Amino acid replacements in a nanobody against a bacterial calcium-binding protein

Target, a bacterial calcium-binding protein or one domain of it: MARRVDQGKTRRAHTGPKRLSTRQLNELVEDAILDAHDESEQRVGFHAVLEEHLAVPFTTTILGMSVEVEGVDFNDAEEIVAICRRGRHRQLISLADLPLPSPPPRGWEWVQAYRHWIRGGR

Starting nanobody, numbered sequentially along the chain: DVQLQESGGGLVQAGGSLRLSCAASGSTGSIGMMGWWRQAPGKEREFVARILANRNTKLADSVKGRFTISIDSAENTLALQMNRLKPEDTAVYYCFAKSRRSYWGQGTQVTVSS

Structure prediction before any mutation:
């Protein structure tokens, strides 16, 4: 059995965002949906945690084009959307589909929790 | 903390109208939804209407076409316009607000007589 020498501190490799475990995602979901009576209130809870924790603005790439994400909102279908700007044009993009940049913005784990929740994850 | 205070309840004849108001105070900046629930004697509290911060609304089927929910231009004041009231609308009406947590008002009685 080979013995590994510990370097005494954690060093981050400079790669994309870590994947969260199902347990970690479930804990974030439970926090986001606190006190909710139904899915509409659960989405409001997620909107609240995203507004609190997701650092905006940040830049990402959609279909090869740079856009700036300015925040989150609800669309007419009551889905959480990213408010995206490119030049004078603004468009609402489903948060479930929004690619995150590398490195991701602070609060990225709440985006992953939201995606986990909408897919029915447990 | 958010505090909610309802007003506008009372006694009205069937077919009449009432307008309920709910004033919100305290840490209101993160509220994503406001709405109304009601509870008749011997029944569970039931959903009536809600409005999201983006002004999207939803109403219970039993009140569609008769009730309208809005936020007053004065902000932090939720309204429920209730038209063509029926005796089965008789209940205590509760203002509701949601952010991370749920907040409830103390309720206002609406009584619709035949």
């Amino acid at each position: 059995m080979a013995r590994r020498v510990d370097q005494g501190k954690t060093r981050r490799a400079h790669t994309g965002p870590k994947r969260l475990s199902t347990r970690q995602l479930n804990e974030l979901v439970e926090d986001a949906i606190l006190d909710a009576h139904d899915e509409s209130e659960q989405r409001v809870g997620f909107h609240a945690v995203l507004e609190e924790h997701l650092a905006v603005p940040f830049t990402t790439t959609i279909l090869g084009m740079s856009v700036e994400v300015e925040g989150v909102d609800f669309n007419d279908a009551e889905e959480i959307v990213a408010i995206c700007r490119r030049g004078r044009h603004r468009q609402l993009i489903s948060l479930a589909d929004l690619p995150l940049p590398s490195p991701p913005p602070r609060g990225w784990e709440w985006v992953q929790a939201y995606r986990h929740w909408i897919r029915g994850g447990r | 903390d958010v505090q909610l205070q309802e007003s506008g309840g009372g006694l009205v004849q069937a077919g009449g109208s009432l307008r309920l108001s709910c004033a919100a105070s305290g840490s209101t900046g993160s509220i994503g939804m406001m709405g109304w629930w009601r509870q008749a004697p011997g029944k569970e509290r039931e959903f009536v209407a809600r409005i999201l911060a983006n002004r999207n609304t939803k109403l219970a089927d039993s009140v569609k076409g008769r009730f309208t929910i809005s936020i007053d231009s004065a902000e932090n004041t939720l309204a429920l316009q209730m038209n063509r009231l029926k005796p089965e609308d008789t209940a205590v009406y509760y203002c509701f607000a949601k952010s991370r947590r749920s907040y409830w008002g103390q309720g206002t009685q609406v009584t619709v007589s035949s």

Every structure and every gain, loss or tie reported here is computed, not measured.

1. F96L/K98Y/S102T, all in CDR3, is predicted to bind far worse than the starting nanobody, which remains the parent. In the parent, Phe96 rests against target His37 and Glu41, while Lys98 and Ser102 hydrogen-bond to the target backbone at Leu34 and Asp35, respectively. The mutant has no reliable pose, and the loss cannot be assigned to any one replacement.

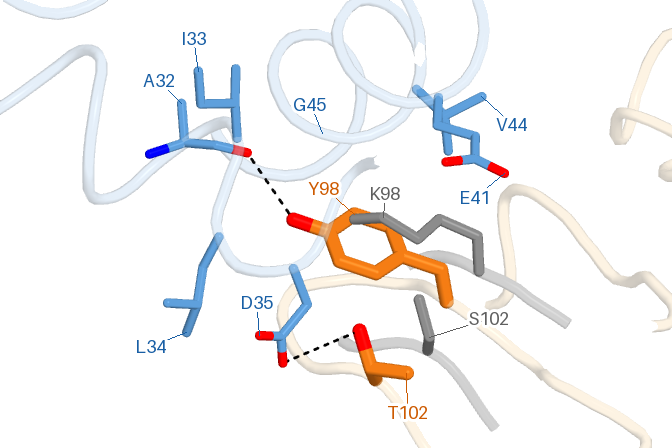
K98Y and S102T near target Leu34, Asp35, Glu41 and Val44, with old side chains gray, new ones orange and target residues blue. Only one of the repeated predictions is pictured each time, with dashes for its possible hydrogen bonds; the text follows the consensus of the predictions, so the two can differ.

2. G32E/S102P is strongly disfavored by the calculation and is dropped. Gly32 in CDR1 only grazes target Val44, and Ser102 bonds to the backbone of target Asp35. Proline lacks serine's hydroxyl and constrains the loop, while glutamate brings negative charge toward an acidic surface. Either could explain why the mutant cannot be placed with confidence.

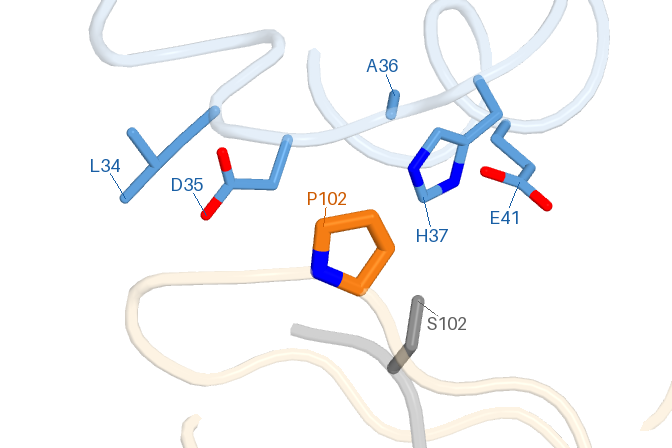
S102P beside target Leu34, Asp35, Ala36 and His37.

3. R50F, in CDR2, leaves predicted affinity about the same, and the parent stays. Arg50 hydrogen-bonds to target Ser40 and forms a salt bridge with target Glu78. Phe50 instead lies against target Glu51, with the nanobody in a different pose, so the tie does not show that a ring can do arginine's job at the original site.

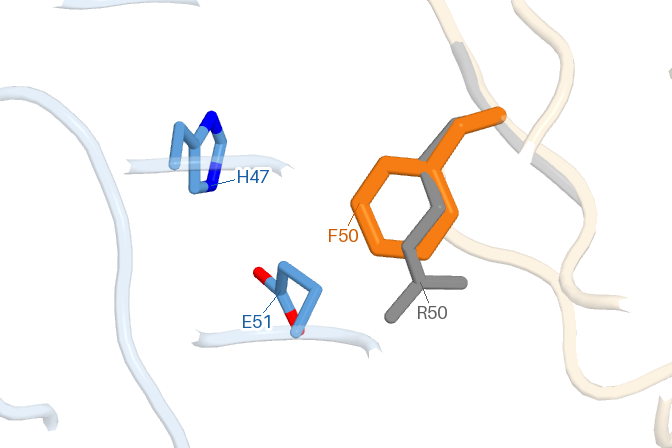
R50F with target His47 and Glu51, the parent laid onto the mutant's pose.

4. With L52Y/R100H/R101W, predicted affinity is far lower, and the mutant is set aside. In the parent, Leu52 of CDR2 contacts target Glu78. In CDR3, Arg100 pairs with target Asp31 and Glu52, and Arg101 brushes target Leu34 and Asp35. Removing positive charge beside these acids is a plausible cause, but no dependable pose emerges and the replacements are not separated.

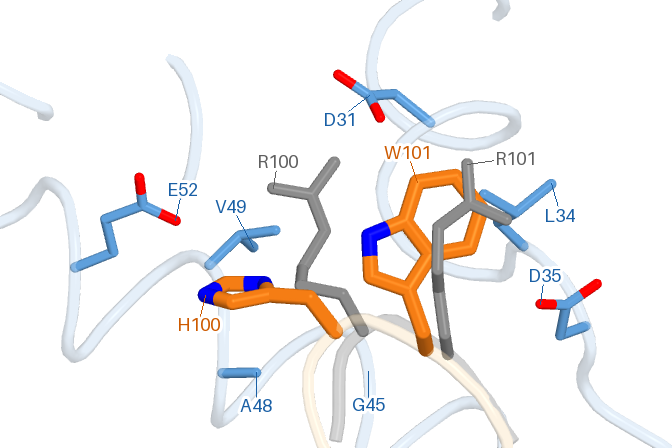
R100H and R101W near target Asp31, Leu34, Asp35 and Glu52, the mutant laid onto the parent's pose.

5. L52I is predicted to bind better and becomes the parent. Where Leu52 packs only against target Glu78, Ile52 also reaches target Val44 and Phe74, and nearby binder Arg55 gains a salt bridge to target Asp76. Leucine and isoleucine are the same size, so branching closer to the backbone probably gives a better fit to this partly hydrophobic patch.

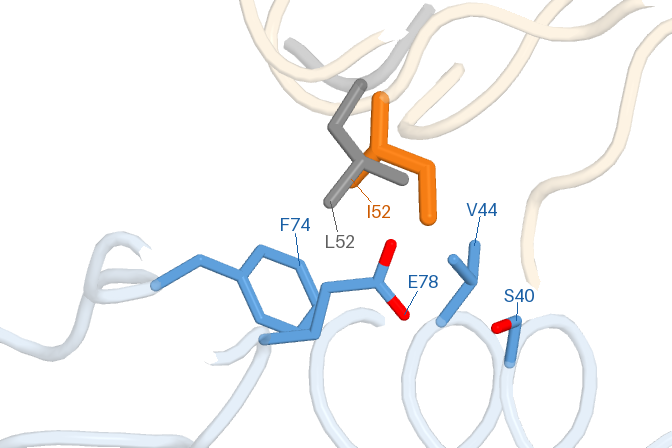
L52I among target Ser40, Val44, Phe74 and Glu78.

6. A53W, in CDR2, is predicted to be neutral and is not kept. Ala53 scarcely reaches target Phe74, whereas the tryptophan lies against both Phe74 and His47 of the target. Binder Ile52, however, loses its packing with target Val44 and Glu78, so the large ring seems to trade one set of contacts for another.

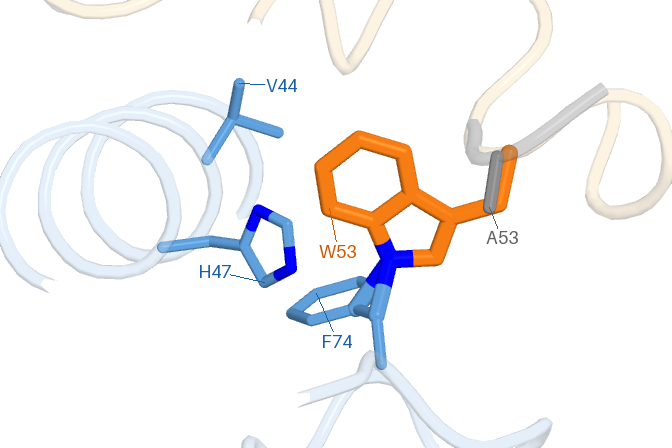
A53W with target Val44, His47 and Phe74.

7. R55E/R100K is predicted to weaken binding, so both arginines stay. Arg55 in CDR2 pairs with target Asp76, while Glu55 finds no lasting partner. Lys100 keeps arginine's contact with target Val49 but not its salt bridge to target Asp31, despite having the same charge. Either lost pairing could account for the decline.

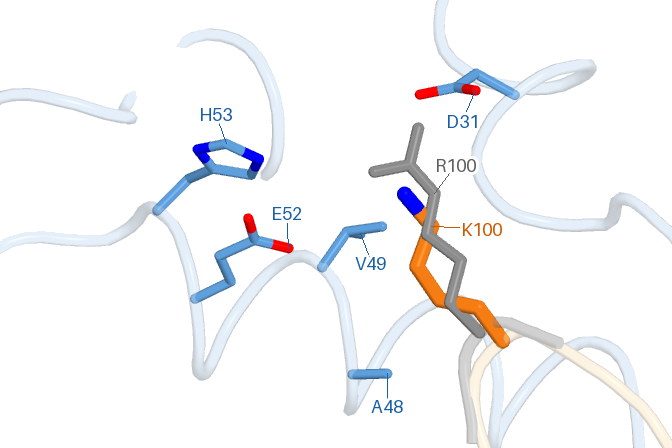
R100K near target Asp31, Val49 and Glu52.

8. S99A, in CDR3, is neither favored nor disfavored by the calculation, and the parent is unchanged. Serine and alanine both make only glancing contact with target Val44, Gly45 and Ala48, which suggests that the hydroxyl contributes little. Binder Lys98 picks up packing against target Glu41 without evident benefit.

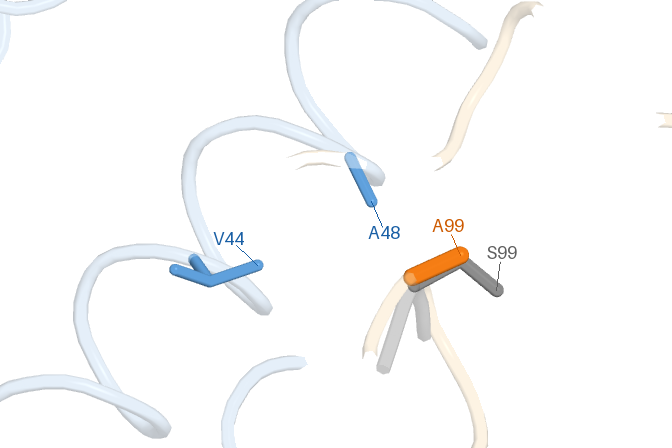
S99A facing target Val44 and Ala48.

9. R100Y is predicted to bind worse and is discarded. Tyr100 still touches target Val49 and adds target Gly45, but the salt bridge to target Asp31 disappears, and binder Met33 loses contact with target Ser40. Aromatic packing appears to be a poor substitute for positive charge at this position.

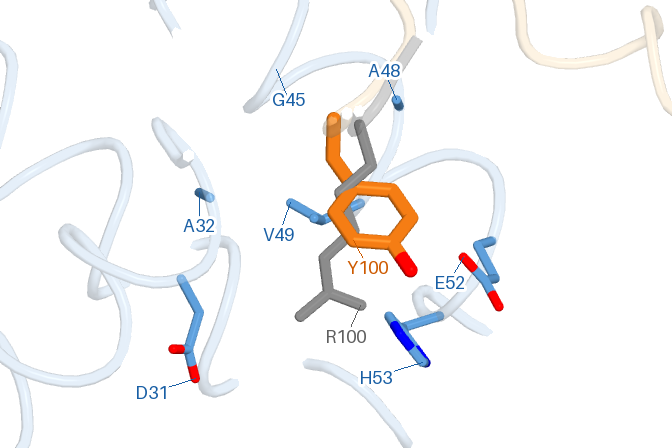
R100Y near target Asp31, Gly45, Val49 and Glu52.

10. K98R/S99G is favored by the calculation, and both replacements are carried forward. Arg98 keeps lysine's hydrogen bond to the backbone of target Leu34 and adds bonds to the backbone of target Ala32 and Glu41, as suits a guanidinium group that can donate in several directions. Gly99, like serine, hardly meets the target. Binder Arg101 now engages target Asp31 through a salt bridge and a backbone hydrogen bond, and leans on target Leu34. The gain may come from this network, from glycine's flexibility, or from both.

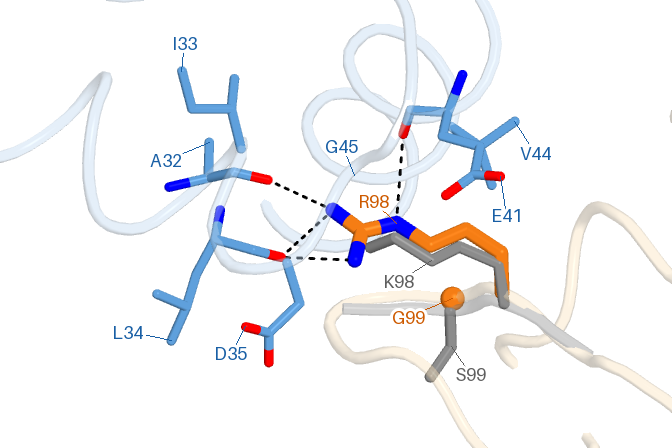
K98R and S99G with target Ala32, Leu34, Glu41 and Val44.

11. R100G is predicted to be very harmful and is not adopted. In this parent, Arg100 forms salt bridges with target Asp31 and Glu52, lies against target Val49 and hydrogen-bonds to target His53. Glycine has no side chain to do any of this, and may also loosen the loop next to binder Gly99. The mutant yields no trustworthy pose.

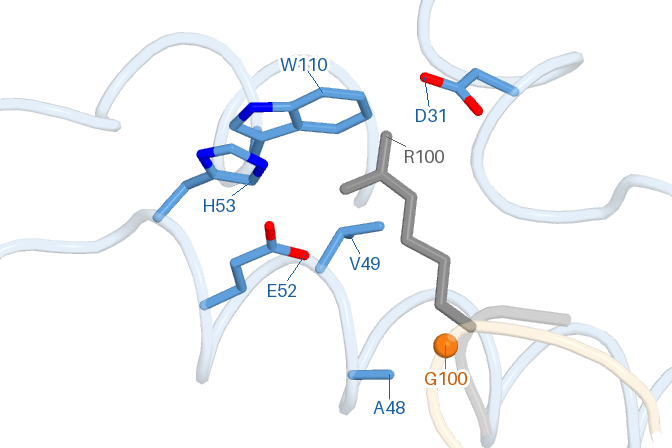
R100G near target Asp31, Val49, Glu52 and His53, the mutant laid onto the parent's pose.

12. M33H/R101E is predicted to bind far worse, and the parent stands. Met33 in CDR1 lies across target Ser40, Glu41 and Val44, where a rigid, more polar histidine may fit poorly. Glu101 would put a like charge beside target Asp31, the partner of Arg101. Both explanations are tentative, because the replacements come together and the mutant's placement is uncertain.

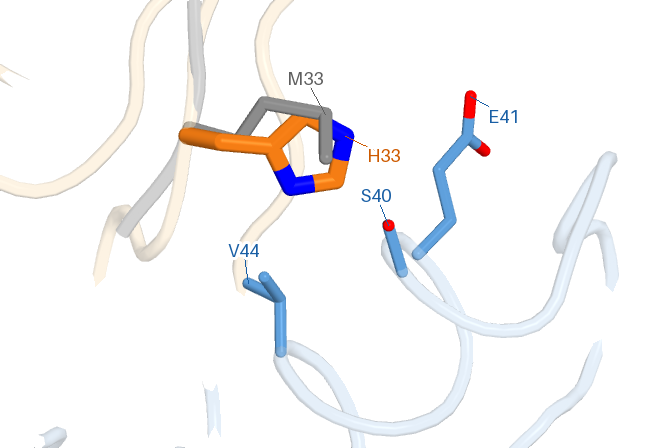
M33H with target Ser40, Glu41 and Val44, the mutant laid onto the parent's pose.

13. R98E sharply lowers predicted affinity and is rejected. Arg98 bonds to the target backbone at Ala32, Leu34 and Glu41, whereas the mutant has no well-defined pose. A carboxylate cannot donate hydrogen bonds to backbone carbonyls, and it is probably repelled by target Asp35 and Glu41 as well.

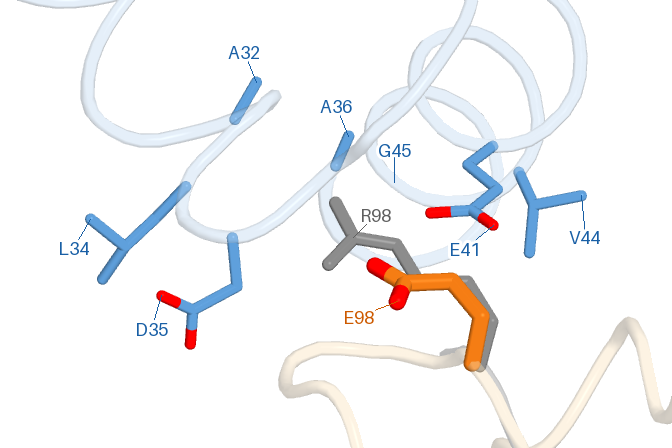
R98E among target Ala32, Leu34, Asp35 and Glu41.

14. N56I, in CDR2, is predicted to strengthen binding and joins the parent. Asn56 hydrogen-bonds to the backbone of target Asp76; Ile56 gives that up and packs against target Glu78. Glutamate has a nonpolar stem, and covering it may be worth more than a hydrogen bond for which water competes.

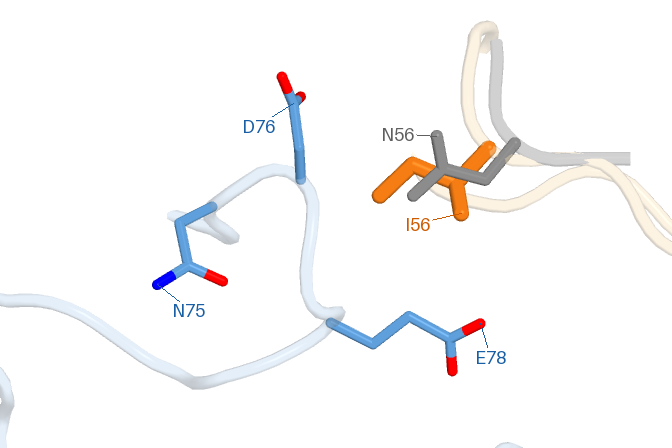
N56I beside target Asn75, Asp76 and Glu78.

15. For S30L/G32R/N54G, predicted affinity is higher, and the mutant becomes the parent. In CDR1, Ser30 and Gly32 only skim target Ala48 and Val44, respectively. Leu30 now lies against target Glu51 and Glu52, while Arg32 rests on target His47 and forms a salt bridge with Glu51. Asn54 in CDR2 has no persistent contact in the preceding parent, and Gly54 has none either. The longer CDR1 side chains probably help by extending the interface along the target helix, though no replacement is tested alone.

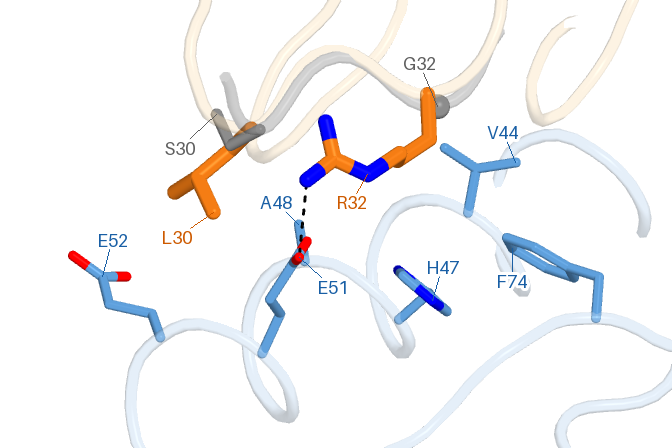
G32R and S30L with target His47, Ala48, Glu51 and Glu52.

16. I52K is predicted to weaken binding greatly, so isoleucine stays. Lys52 retains the packing against target Phe74 and Glu78, and adds contact with target Val44, a hydrogen bond to target Ser40 and a salt bridge to Glu78. Binder Ser102 also gains a bond to target Glu41. These contacts do not explain the result; one possibility is the cost of stripping water from a charge in a partly hydrophobic site.

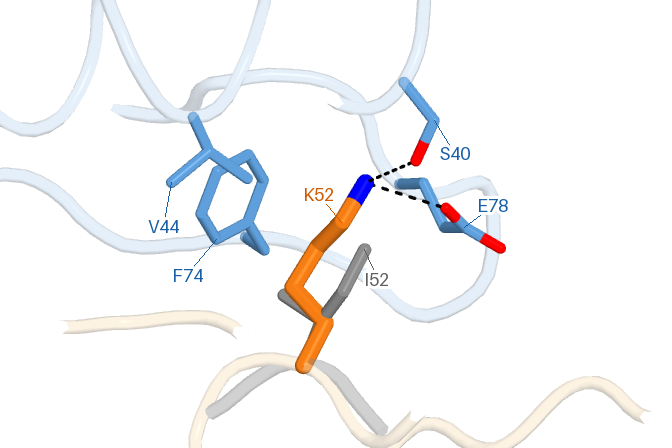
I52K among target Ser40, Val44, Phe74 and Glu78.

17. R98K is predicted to be harmless but no improvement, and Arg98 is retained. Lysine keeps the backbone bond to target Leu34, loses those to target Ala32 and Glu41, and adds packing against target Asp35. Binder Arg101 lets go of target Asp31, while binder Ser102 gains a backbone hydrogen bond to Asp35. Either positive residue seems to serve in this parent, which cautions against crediting arginine alone for mutant 10.

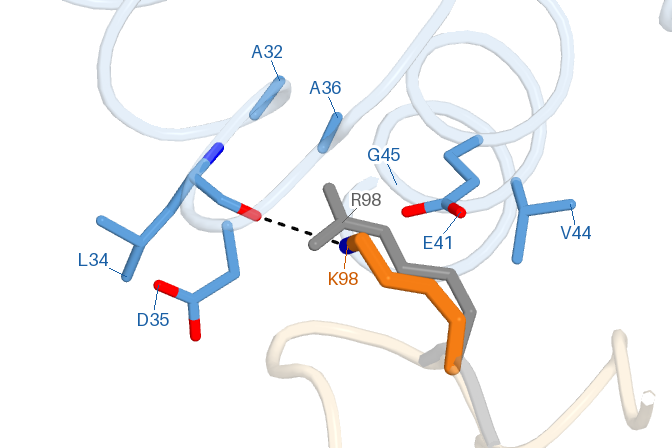
R98K near target Ala32, Leu34, Asp35 and Glu41.

18. R55N is disfavored by the calculation and is not carried forward. In this parent, Arg55 forms a salt bridge with target Asp73 and bonds to the backbone of target Phe74. The shorter, neutral asparagine makes no stable contact, suggesting that this position needs reach and positive charge.

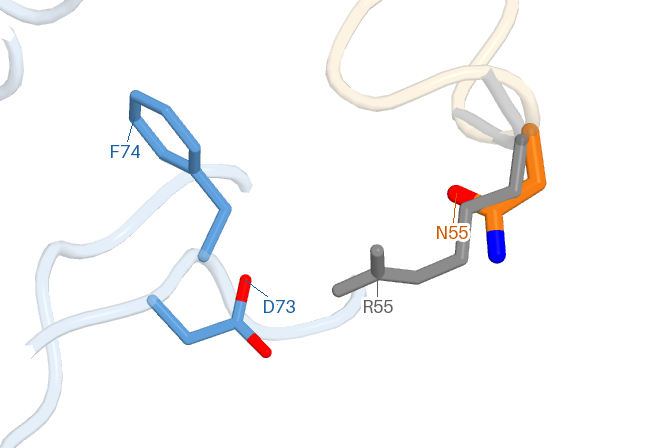
R55N with target Asp73 and Phe74.

19. L30P/I56V/R98D is predicted to bind far worse, leaving the parent in place. Proline and valine may reduce the packing of Leu30 against target Glu51 and Glu52 and of Ile56 against target Glu78, but there is no credible pose to inspect. Asp98 removes arginine's hydrogen-bond donors and repeats the charge reversal of mutant 13, making it a likely but unproven cause.

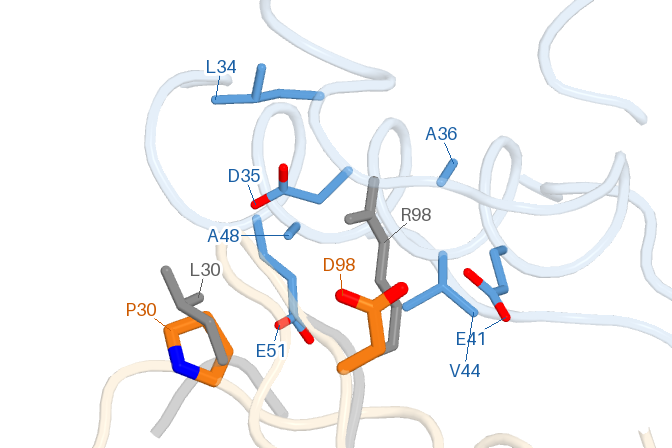
R98D and L30P with target Leu34, Asp35, Glu41, Ala48 and Glu51.

The best design overall is mutant 15, which carries S30L/G32R/L52I/N54G/N56I/K98R/S99G. It is predicted to bind far better than the starting nanobody, and its interface is modelled with confidence.

Final sequence: DVQLQESGGGLVQAGGSLRLSCAASGSTGLIRMMGWWRQAPGKEREFVARIIAGRITKLADSVKGRFTISIDSAENTLALQMNRLKPEDTAVYYCFARGRRSYWGQGTQVTVSS

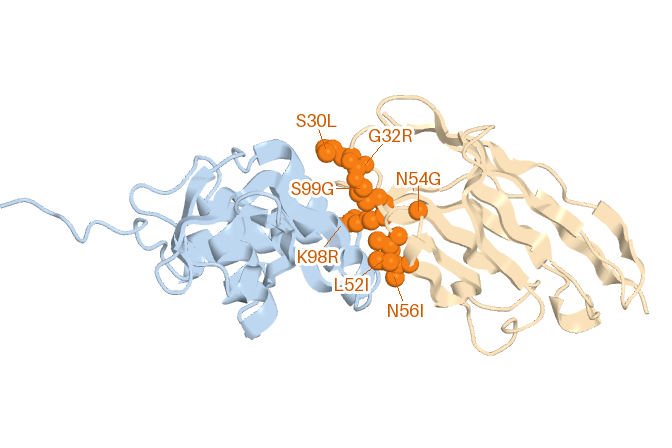
The whole final complex, with the target pale blue, the binder pale orange and side chains that differ from the start as orange spheres.

Against this acidic target, the predictions favor long, positive side chains at particular binder positions. Position 98 takes arginine or lysine, which bonds to the target backbone around Leu34. Arg100 pairs with target Asp31 and Glu52, and Arg55 with target Asp73, and single replacements support keeping both. Arg32 and Arg101 form further salt bridges, to target Glu51 and Asp31, although their separate worth is untested.

The predictions also favor nonpolar packing alongside these charges. Isoleucine suits binder position 52, against target Phe74 and Glu78, and position 56, against Glu78. Binder Leu30 and Met33 lie along the target helix that runs from Ser40 past Glu52, Phe96 and the framework residues Trp37 and Trp104 gather at target His37, and Ser102 bonds to the backbone of target Asp35. None of these latter positions is varied alone.

The changes to avoid, according to the calculation, are an acid at binder position 98, loss of arginine at 55 or 100, and lysine at 52, where positive charge is disfavored even with a salt bridge available. Added contacts alone do not ensure higher predicted affinity, and extra bulk, such as tryptophan at 53, may simply cost a neighbor its packing.